# Shaping a minibinder against a Sneathia thioredoxin family protein

The target is a thioredoxin family protein from uncultured Sneathia sp.

Target sequence: MKKVLLIALLNMLAFSQVTYCKIIEYNKGNDTVELYKTLTQNKKIIVEFYSPTCEPCKRMSVTLNEIQDKIKYDIIKINYRKYNNISELYDINSVPRIIVFENGKPTKQIRGAWDNKYLIENLK

Starting binder: HILDDVARRARRLAKGAGEGRDEDAAEAVELLGIVRDTLRTSKDPRIRRLARRLQRRTFRVLKRIVKAQWRAIAQ

Here is the predicted structure of the unmutated complex.
Amino acid sequence: MKKVLLIALLNMLAFSQVTYCKIIEYNKGNDTVELYKTLTQNKKIIVEFYSPTCEPCKRMSVTLNEIQDKIKYDIIKINYRKYNNISELYDINSVPRIIVFENGKPTKQIRGAWDNKYLIENLK
Amino acid sequence: HILDDVARRARRLAKGAGEGRDEDAAEAVELLGIVRDTLRTSKDPRIRRLARRLQRRTFRVLKRIVKAQWRAIAQ
């Protein structure tokens, strides 16, 4: 067994196994056209609406980071006050709020802050 | 002209907005794109006023479509 082959296999394992759940801060403007493009680029994607001054949102942010390796879909975080046109479109009047999108269409929502087990089960 | 076409299409979408169809949502977003591009490039105040009015109208239509989609799942 050649060391080069083992190194190649290890690299392929590392590359292929990493589930790339990225947690991304939305920054494409208060523009529903740009959001819609983002939502339709992915078969399934999770959006979390939050506020920087919201204590349950801060707890949820910690939780999402802790379970990131157990979620297989990207998570887009949107400051709901900064992007008020987007918040208006989805009737976001309280945070934290998660909406799951499939092919650009909302399919599920979660209201409020939840623990690791709940989020893993409901976002898988 | 292009904004007249946007107005006509937005009115048609408004009639069917309660159906929550994916293709209608996509068309409403397309119309918002046309309006946004118009506002980025035109300096004619009359064209800009019409574009802003159509932007608001088309956004309301999109909201209705999304609300209908939402009702289908948020029971």

All structures here, and every gain, loss or tie, are computed estimates rather than measurements.

## The target's helices and the neighbouring strand

Round 1 makes G33A/R40P/F59L. In the binder's second helix, G33 and R40 only graze target V33 and D31, while F59, in its third, packs against target T32, E88 and L89. The design ranks lower. A33 settles against target V33, but P40 has no steady partner, L59 hardly reaches the target, and binder K63 stops packing on E88. The lost ring and a proline within a helix are both plausible causes.

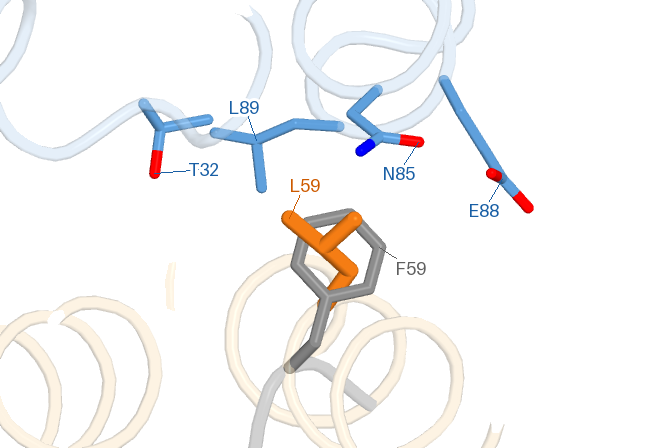
F59L near target T32, N85, E88 and L89, with the old side chain gray, the new one orange and target residues blue. Throughout, dashed lines are the polar contacts of just the one model drawn; the discussion ignores those that don't recur across predictions.

Round 2 tries V29T/L62Q/I73L. Binder V29 rests on target V33 and Y36, L62 on L89, and I73 on strand residues P106 and T107. Predicted binding is about the same, so the starting design stays. T29, shaped much like valine, keeps both partners. Q62 keeps L89 and hydrogen bonds to target T32, while L73 holds only T107.

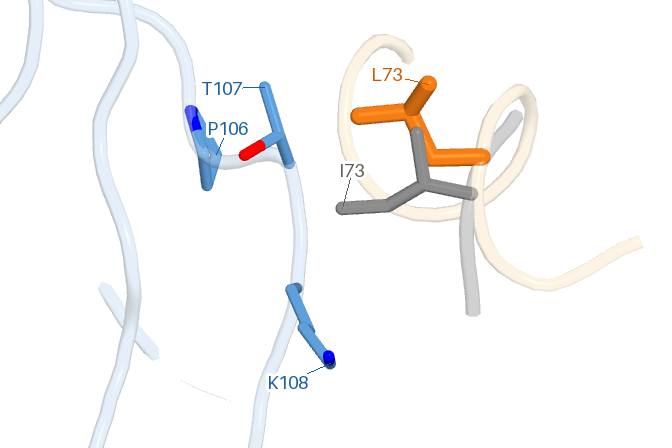
I73L beside target P106, T107 and K108.

Round 3 brings A26I/V29M/I73S, changing an alanine that brushes target Y36 along with the valine and isoleucine just described. The modelled interface deteriorates. I26 now packs on Y36, M29 trades target V33 for T32, and S73 hardly meets the strand. Longer side chains may fit poorly against this target helix, though the serine could also be responsible.

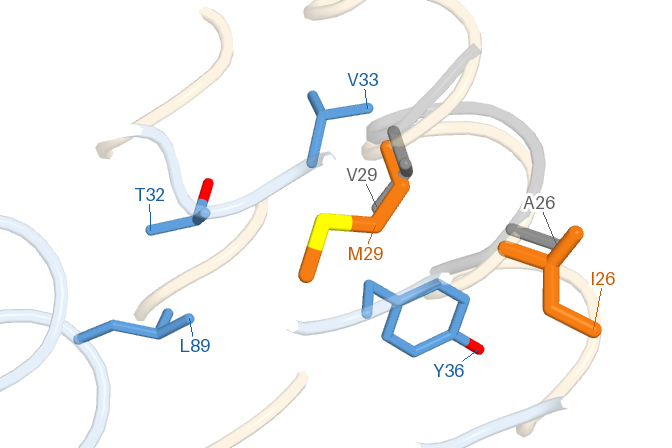
V29M and A26I with target T32, V33, Y36 and L89.

Round 4 tests I73A alone, shortening the side chain that lies on target P106 and T107. The ranking holds level, and the substitution is not kept. Alanine still touches T107, so the extra bulk of isoleucine seems to add little.

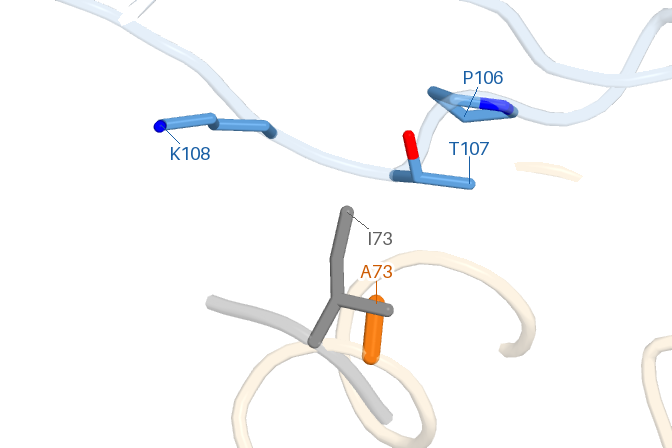
I73A next to target P106, T107 and K108.

## Around target E88, L89 and K105

Round 5 combines D22Y/L32S/F59Y. Binder D22 forms a salt bridge with target K105, L32 skims target T32 and V33, and F59 lies against E88 and L89. Predicted binding is much weaker. Y22 moves to target T40, N103 and G104, S32 barely meets V33, Y59 leaves its patch, and binder L62 loses L89. Fresh contacts from binder A25 and I73 suggest a shifted pose, which cannot be pinned on one substitution.

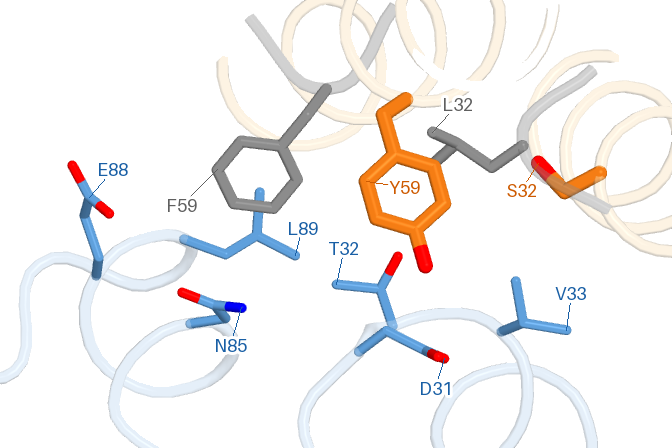
F59Y and L32S among target D31, T32, V33, N85, E88 and L89.

Round 6 makes only K63N. This third-helix lysine packs on target E88 and L89 and forms a salt bridge with E88. The design ranks far lower. Asparagine scarcely reaches either residue. Lysine probably suits the spot because its long hydrocarbon stem provides packing while delivering a positive charge to the glutamate.

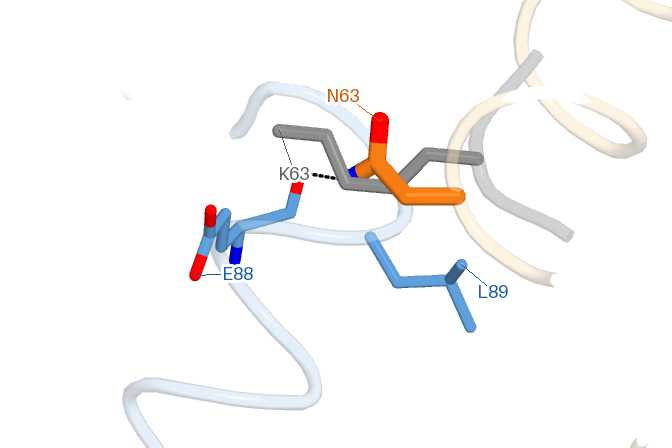
K63N facing target E88 and L89.

Round 7 introduces G33N/F59M/I73V, at binder positions touching target V33 (lightly), the T32/E88/L89 patch and the strand, respectively. The set is predicted to diminish binding. N33 packs on V33 and V73 on T107 and K108, but M59 retains only T32. With position 73 tolerant so far, the loss of the broad phenyl ring is a reasonable suspect.

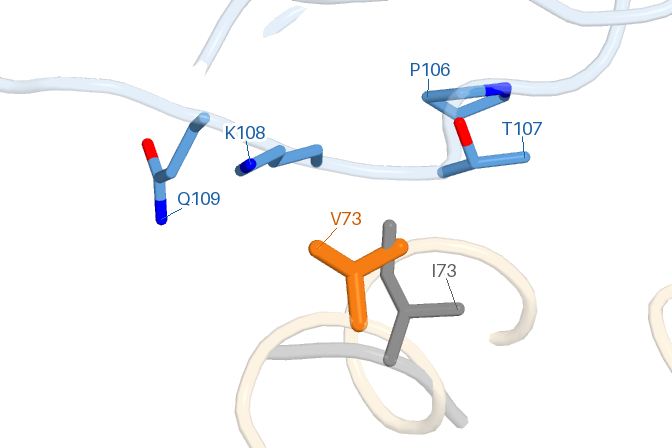
I73V alongside target P106, T107, K108 and Q109.

Round 8 applies F59L/L62M/Q69I to the third helix, where F59 and L62 share target L89 and Q69 leans on K105. This variant is predicted to bind worse. M62 keeps L89 and I69 moves to P106, while L59 packs only on N85 and binder K63 loses its salt bridge. As in round 1, leucine at 59 accompanies a weakened K63 contact, so the ring may help position its neighbour.

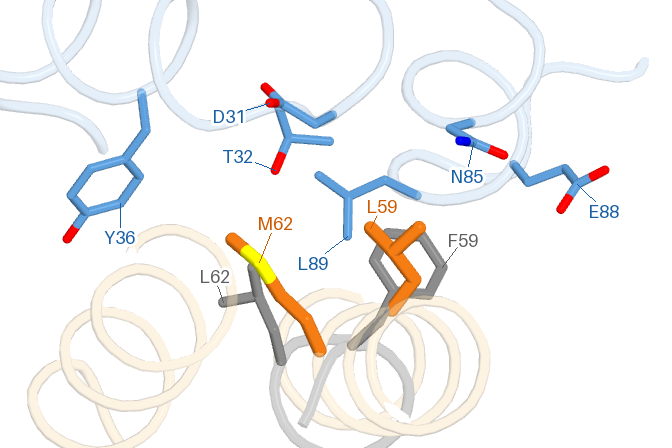
F59L and L62M near target D31, T32, Y36, N85, E88 and L89.

Round 9 is the single substitution L62H, at a leucine packed against target L89. The modelled interface improves, making this the best design so far. Histidine packs on the same L89, so its contacts do not explain the gain.

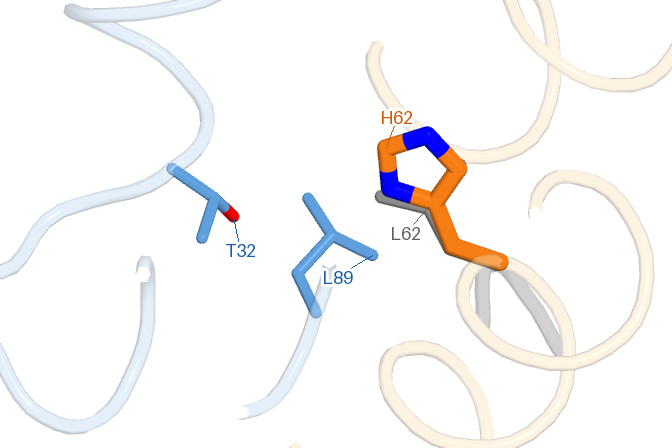
L62H with target T32 and L89.

Round 10 adds L32Y/F59R/H62I to that design. Binder L32 skims the target, F59 now packs on N85, E88 and L89, and H62 on L89. The result ranks much lower. Y32 packs on target D31 and V33 and hydrogen bonds to D31, but R59 and I62 both leave L89, and binder R36 stops packing on V33. Uncovering that hydrophobic leucine probably costs more than the new hydrogen bond returns.

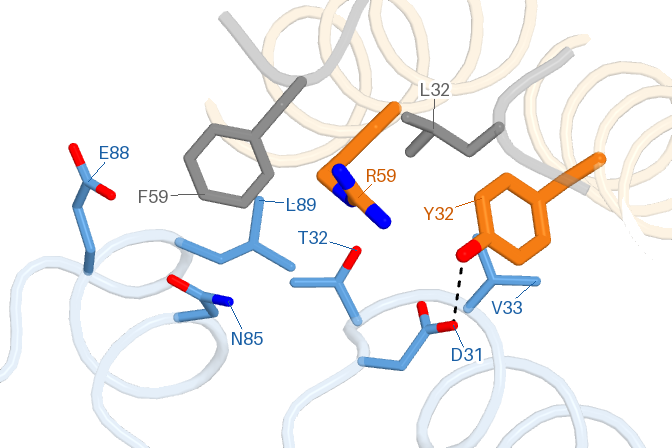
F59R and L32Y around target D31, T32, V33, N85, E88 and L89.

Round 11 pairs R36Y/F59L. Binder R36, in the second helix, forms salt bridges with target D31 and E34 and packs on V33, despite sitting near the positive K37. F59 covers the E88/L89 patch. Predicted binding is far weaker. Y36 of the binder merely packs on D31, and L59 only on N85. Binder D37 pairs with target K37 but also approaches D31 and E34, so this acidic patch probably misses the arginine's charge, on top of any cost at 59.

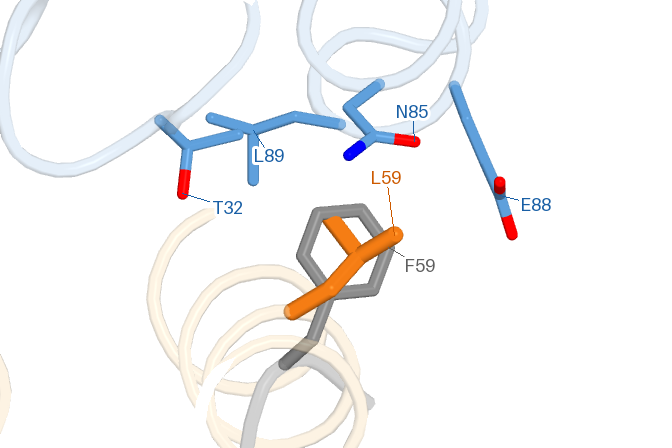
F59L beside target T32, N85, E88 and L89.

Round 12 tests D22F, replacing the aspartate that packs and pairs with target K105. It is predicted to diminish binding sharply. F22 still touches K105, without a salt bridge. Farther away, binder H62 gains target T32, but R36 loses V33 and E34, and F59 loses L89. A bulky ring here may push the binder out of register.

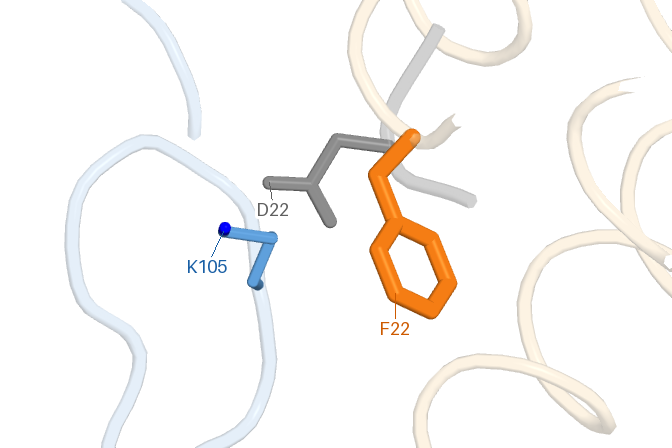
D22F next to target K105.

## The third helix and the strand from K105 to Q109

Round 13 tries I73L, where the isoleucine now packs only on target T107. The ranking is essentially unchanged, and I73 stays. Leucine makes the same contact, as might be expected at an undemanding position.

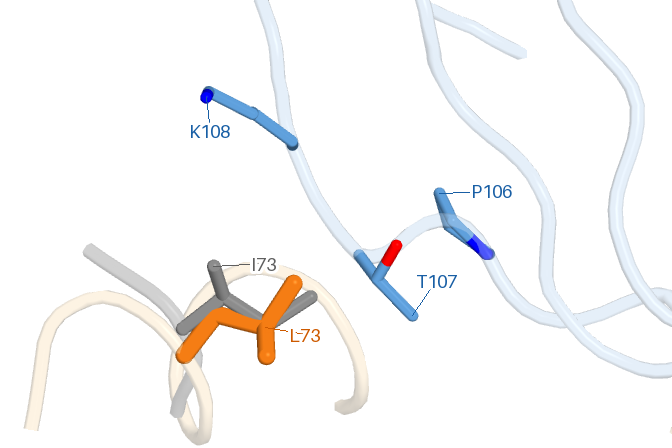
I73L near target P106, T107 and K108.

Round 14 makes K63T/I73V, changing the binder's partners for target E88/L89 and T107. The modelled interface deteriorates badly. V73 keeps T107, whereas T63 keeps L89 but loses E88 entirely. Together with round 6, this points to the missing lysine.

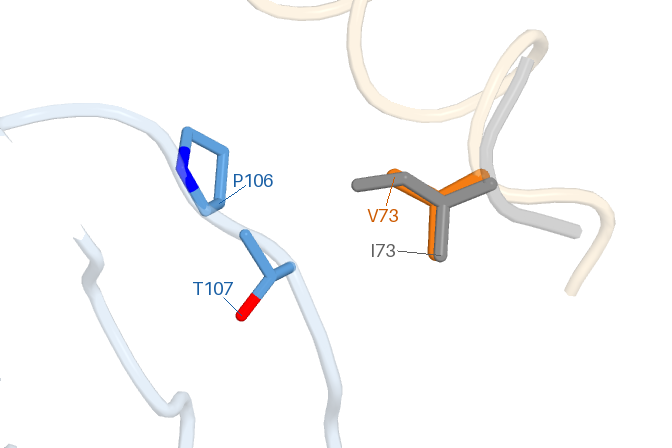
I73V with target P106 and T107.

Round 15 brings W70I/I73A. Binder W70 spreads across target I99, P106, K108 and Q109, and I73 touches T107. Predicted binding is much stronger, and this becomes the best design so far. I70 packs only on P106, while A73 keeps T107. Since I73A was neutral in the starting design, W70I is the likelier source, though it is not tested alone. Tryptophan may be too large to let the helix sit comfortably, however widely it touches.

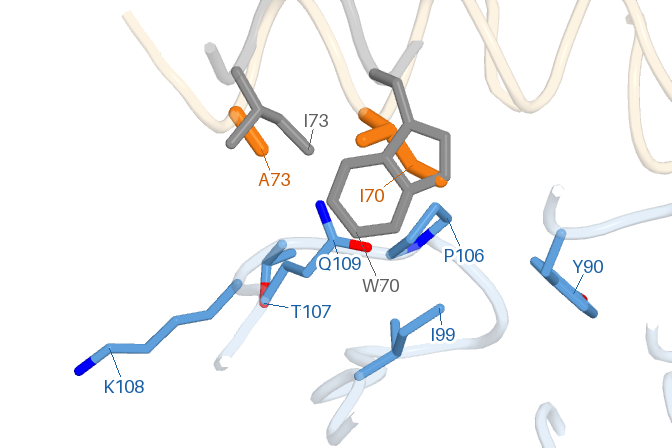
W70I and I73A against target Y90, I99, P106, T107, K108 and Q109.

Round 16 tries R40M/Q69N. Binder R40 just reaches target D31, and Q69 packs on K105 and P106. The design ranks about the same and is set aside. M40 finds no stable contact, and N69 keeps both partners. Binder D22 and F59 shed some packing and K63 loses its salt bridge, so that bridge alone may not account for the lysine's value.

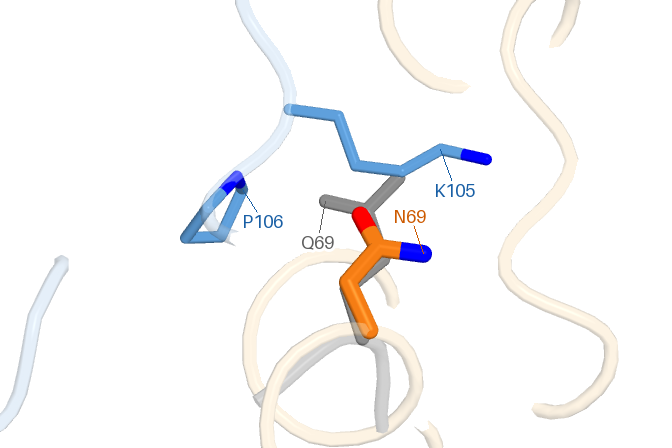
Q69N beside target K105 and P106.

Round 17 combines D22P/Q69N/I70L. Binder D22 pairs with target K105, Q69 lies on K105 and P106, and I70 on P106. The trio is predicted to boost binding, and all three substitutions carry forward. P22 only brushes Y36 and K105, so its predecessor's salt bridge is evidently dispensable here. N69 keeps its contacts, and binder A73 gains K108. L70 packs on target Y90, I99, P106 and Q109, with a backbone hydrogen bond to Q109. Leucine branches farther from the backbone than isoleucine and may fill this hydrophobic patch better, although its effect is not isolated.

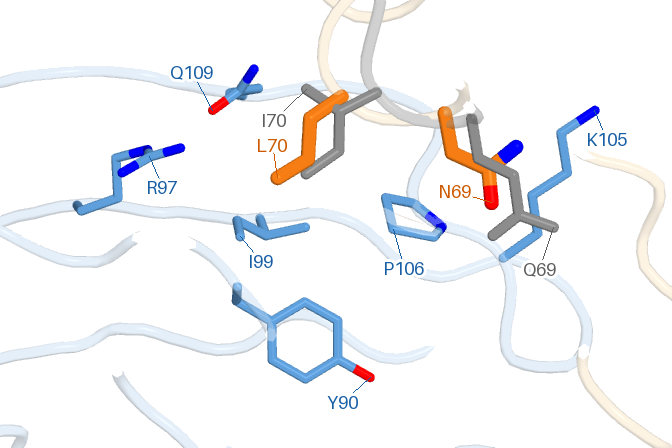
I70L and Q69N with target Y90, R97, I99, K105, P106 and Q109.

## The helical patch and the binder's tail

Round 18 makes V29F/F59N, where V29 packs on target V33 and Y36, and F59 on E88 and L89. The variant ranks far lower. The model cannot place the binder with confidence, so no new contacts can be read. Crowding at 29 and lost hydrophobic cover at 59 are both possible.

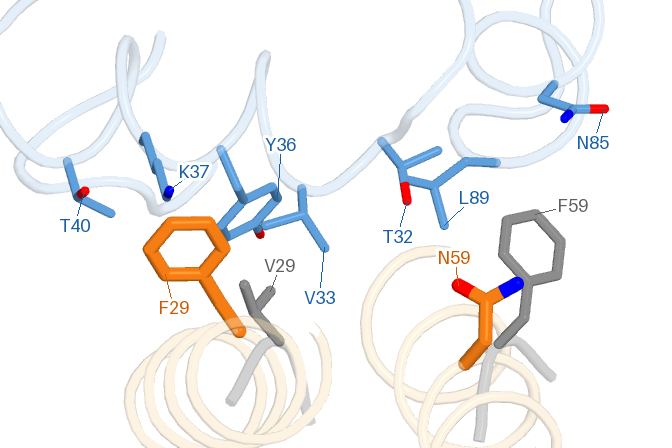
V29F and F59N with target T32, V33, Y36, K37, T40, N85 and L89.

Round 19 introduces A26L/K63Y/Q75I. Binder A26 grazes target Y36, and K63 pairs with E88. The terminal Q75 packs on target I110 and hydrogen bonds to Y118 and the R111 backbone. This design is predicted to bind much worse. L26 packs on Y36, Y63 on E88 and L89, and I75 on P106 through Q109. However, the salt bridge and the tail's hydrogen bonds vanish, binder F59 loses E88, N69 loses K105, and L70 loses its bond to Q109. The added hydrophobic contact seemingly cannot replace these interactions.

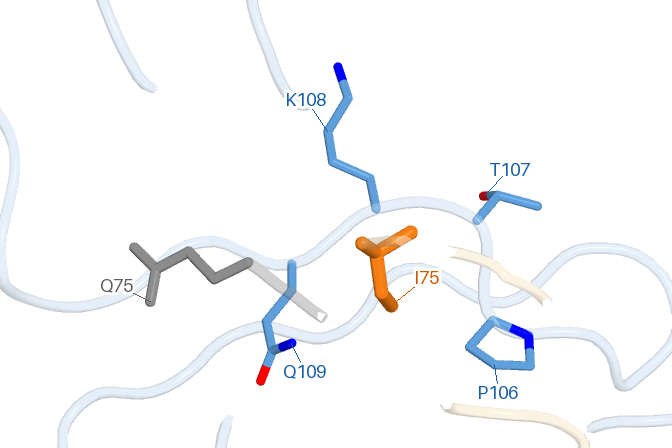
Q75I near target P106, T107, K108 and Q109, with the old binder laid onto the new pose.

## What the target wants from a binder

The best design overall comes from round 17. It carries D22P/L62H/Q69N/W70L/I73A, ranks far above the start and has a confidently predicted interface.

Final binder: HILDDVARRARRLAKGAGEGRPEDAAEAVELLGIVRDTLRTSKDPRIRRLARRLQRRTFRVHKRIVKANLRAAAQ

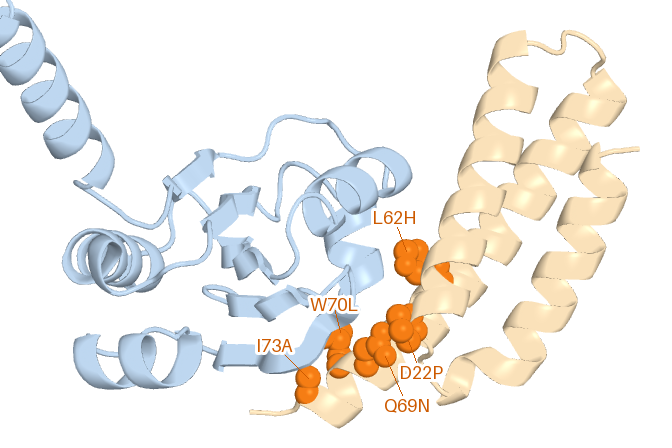
The final complex, with the target pale blue, the binder pale orange and side chains that differ from the start as orange spheres.

Around target E88 and L89, the predictions favor phenylalanine at binder position 59, histidine at 62 and lysine at 63, with V66 packing on L89 and Y90. Every variant replacing F59 or K63 ranks lower, although only K63 is tested alone. On the target's other contact helix, they favor a compact residue at binder 29 against V33 and Y36, and arginine at binder 36 for D31 and E34.

Along the strand, they favor a medium aliphatic side chain at 70, with leucine reaching target Y90, I99 and P106. Position 69 accepts glutamine or asparagine, alanine suffices at 73, and a polar Q75 can hydrogen bond to target R111 and Y118.

The predictions argue against aromatics at binder 22, tryptophan at 70 and short, neutral residues at 63. More tentatively, avoid added bulk at 26 and 29, and do not assume that a side chain touching more of the target makes a better design.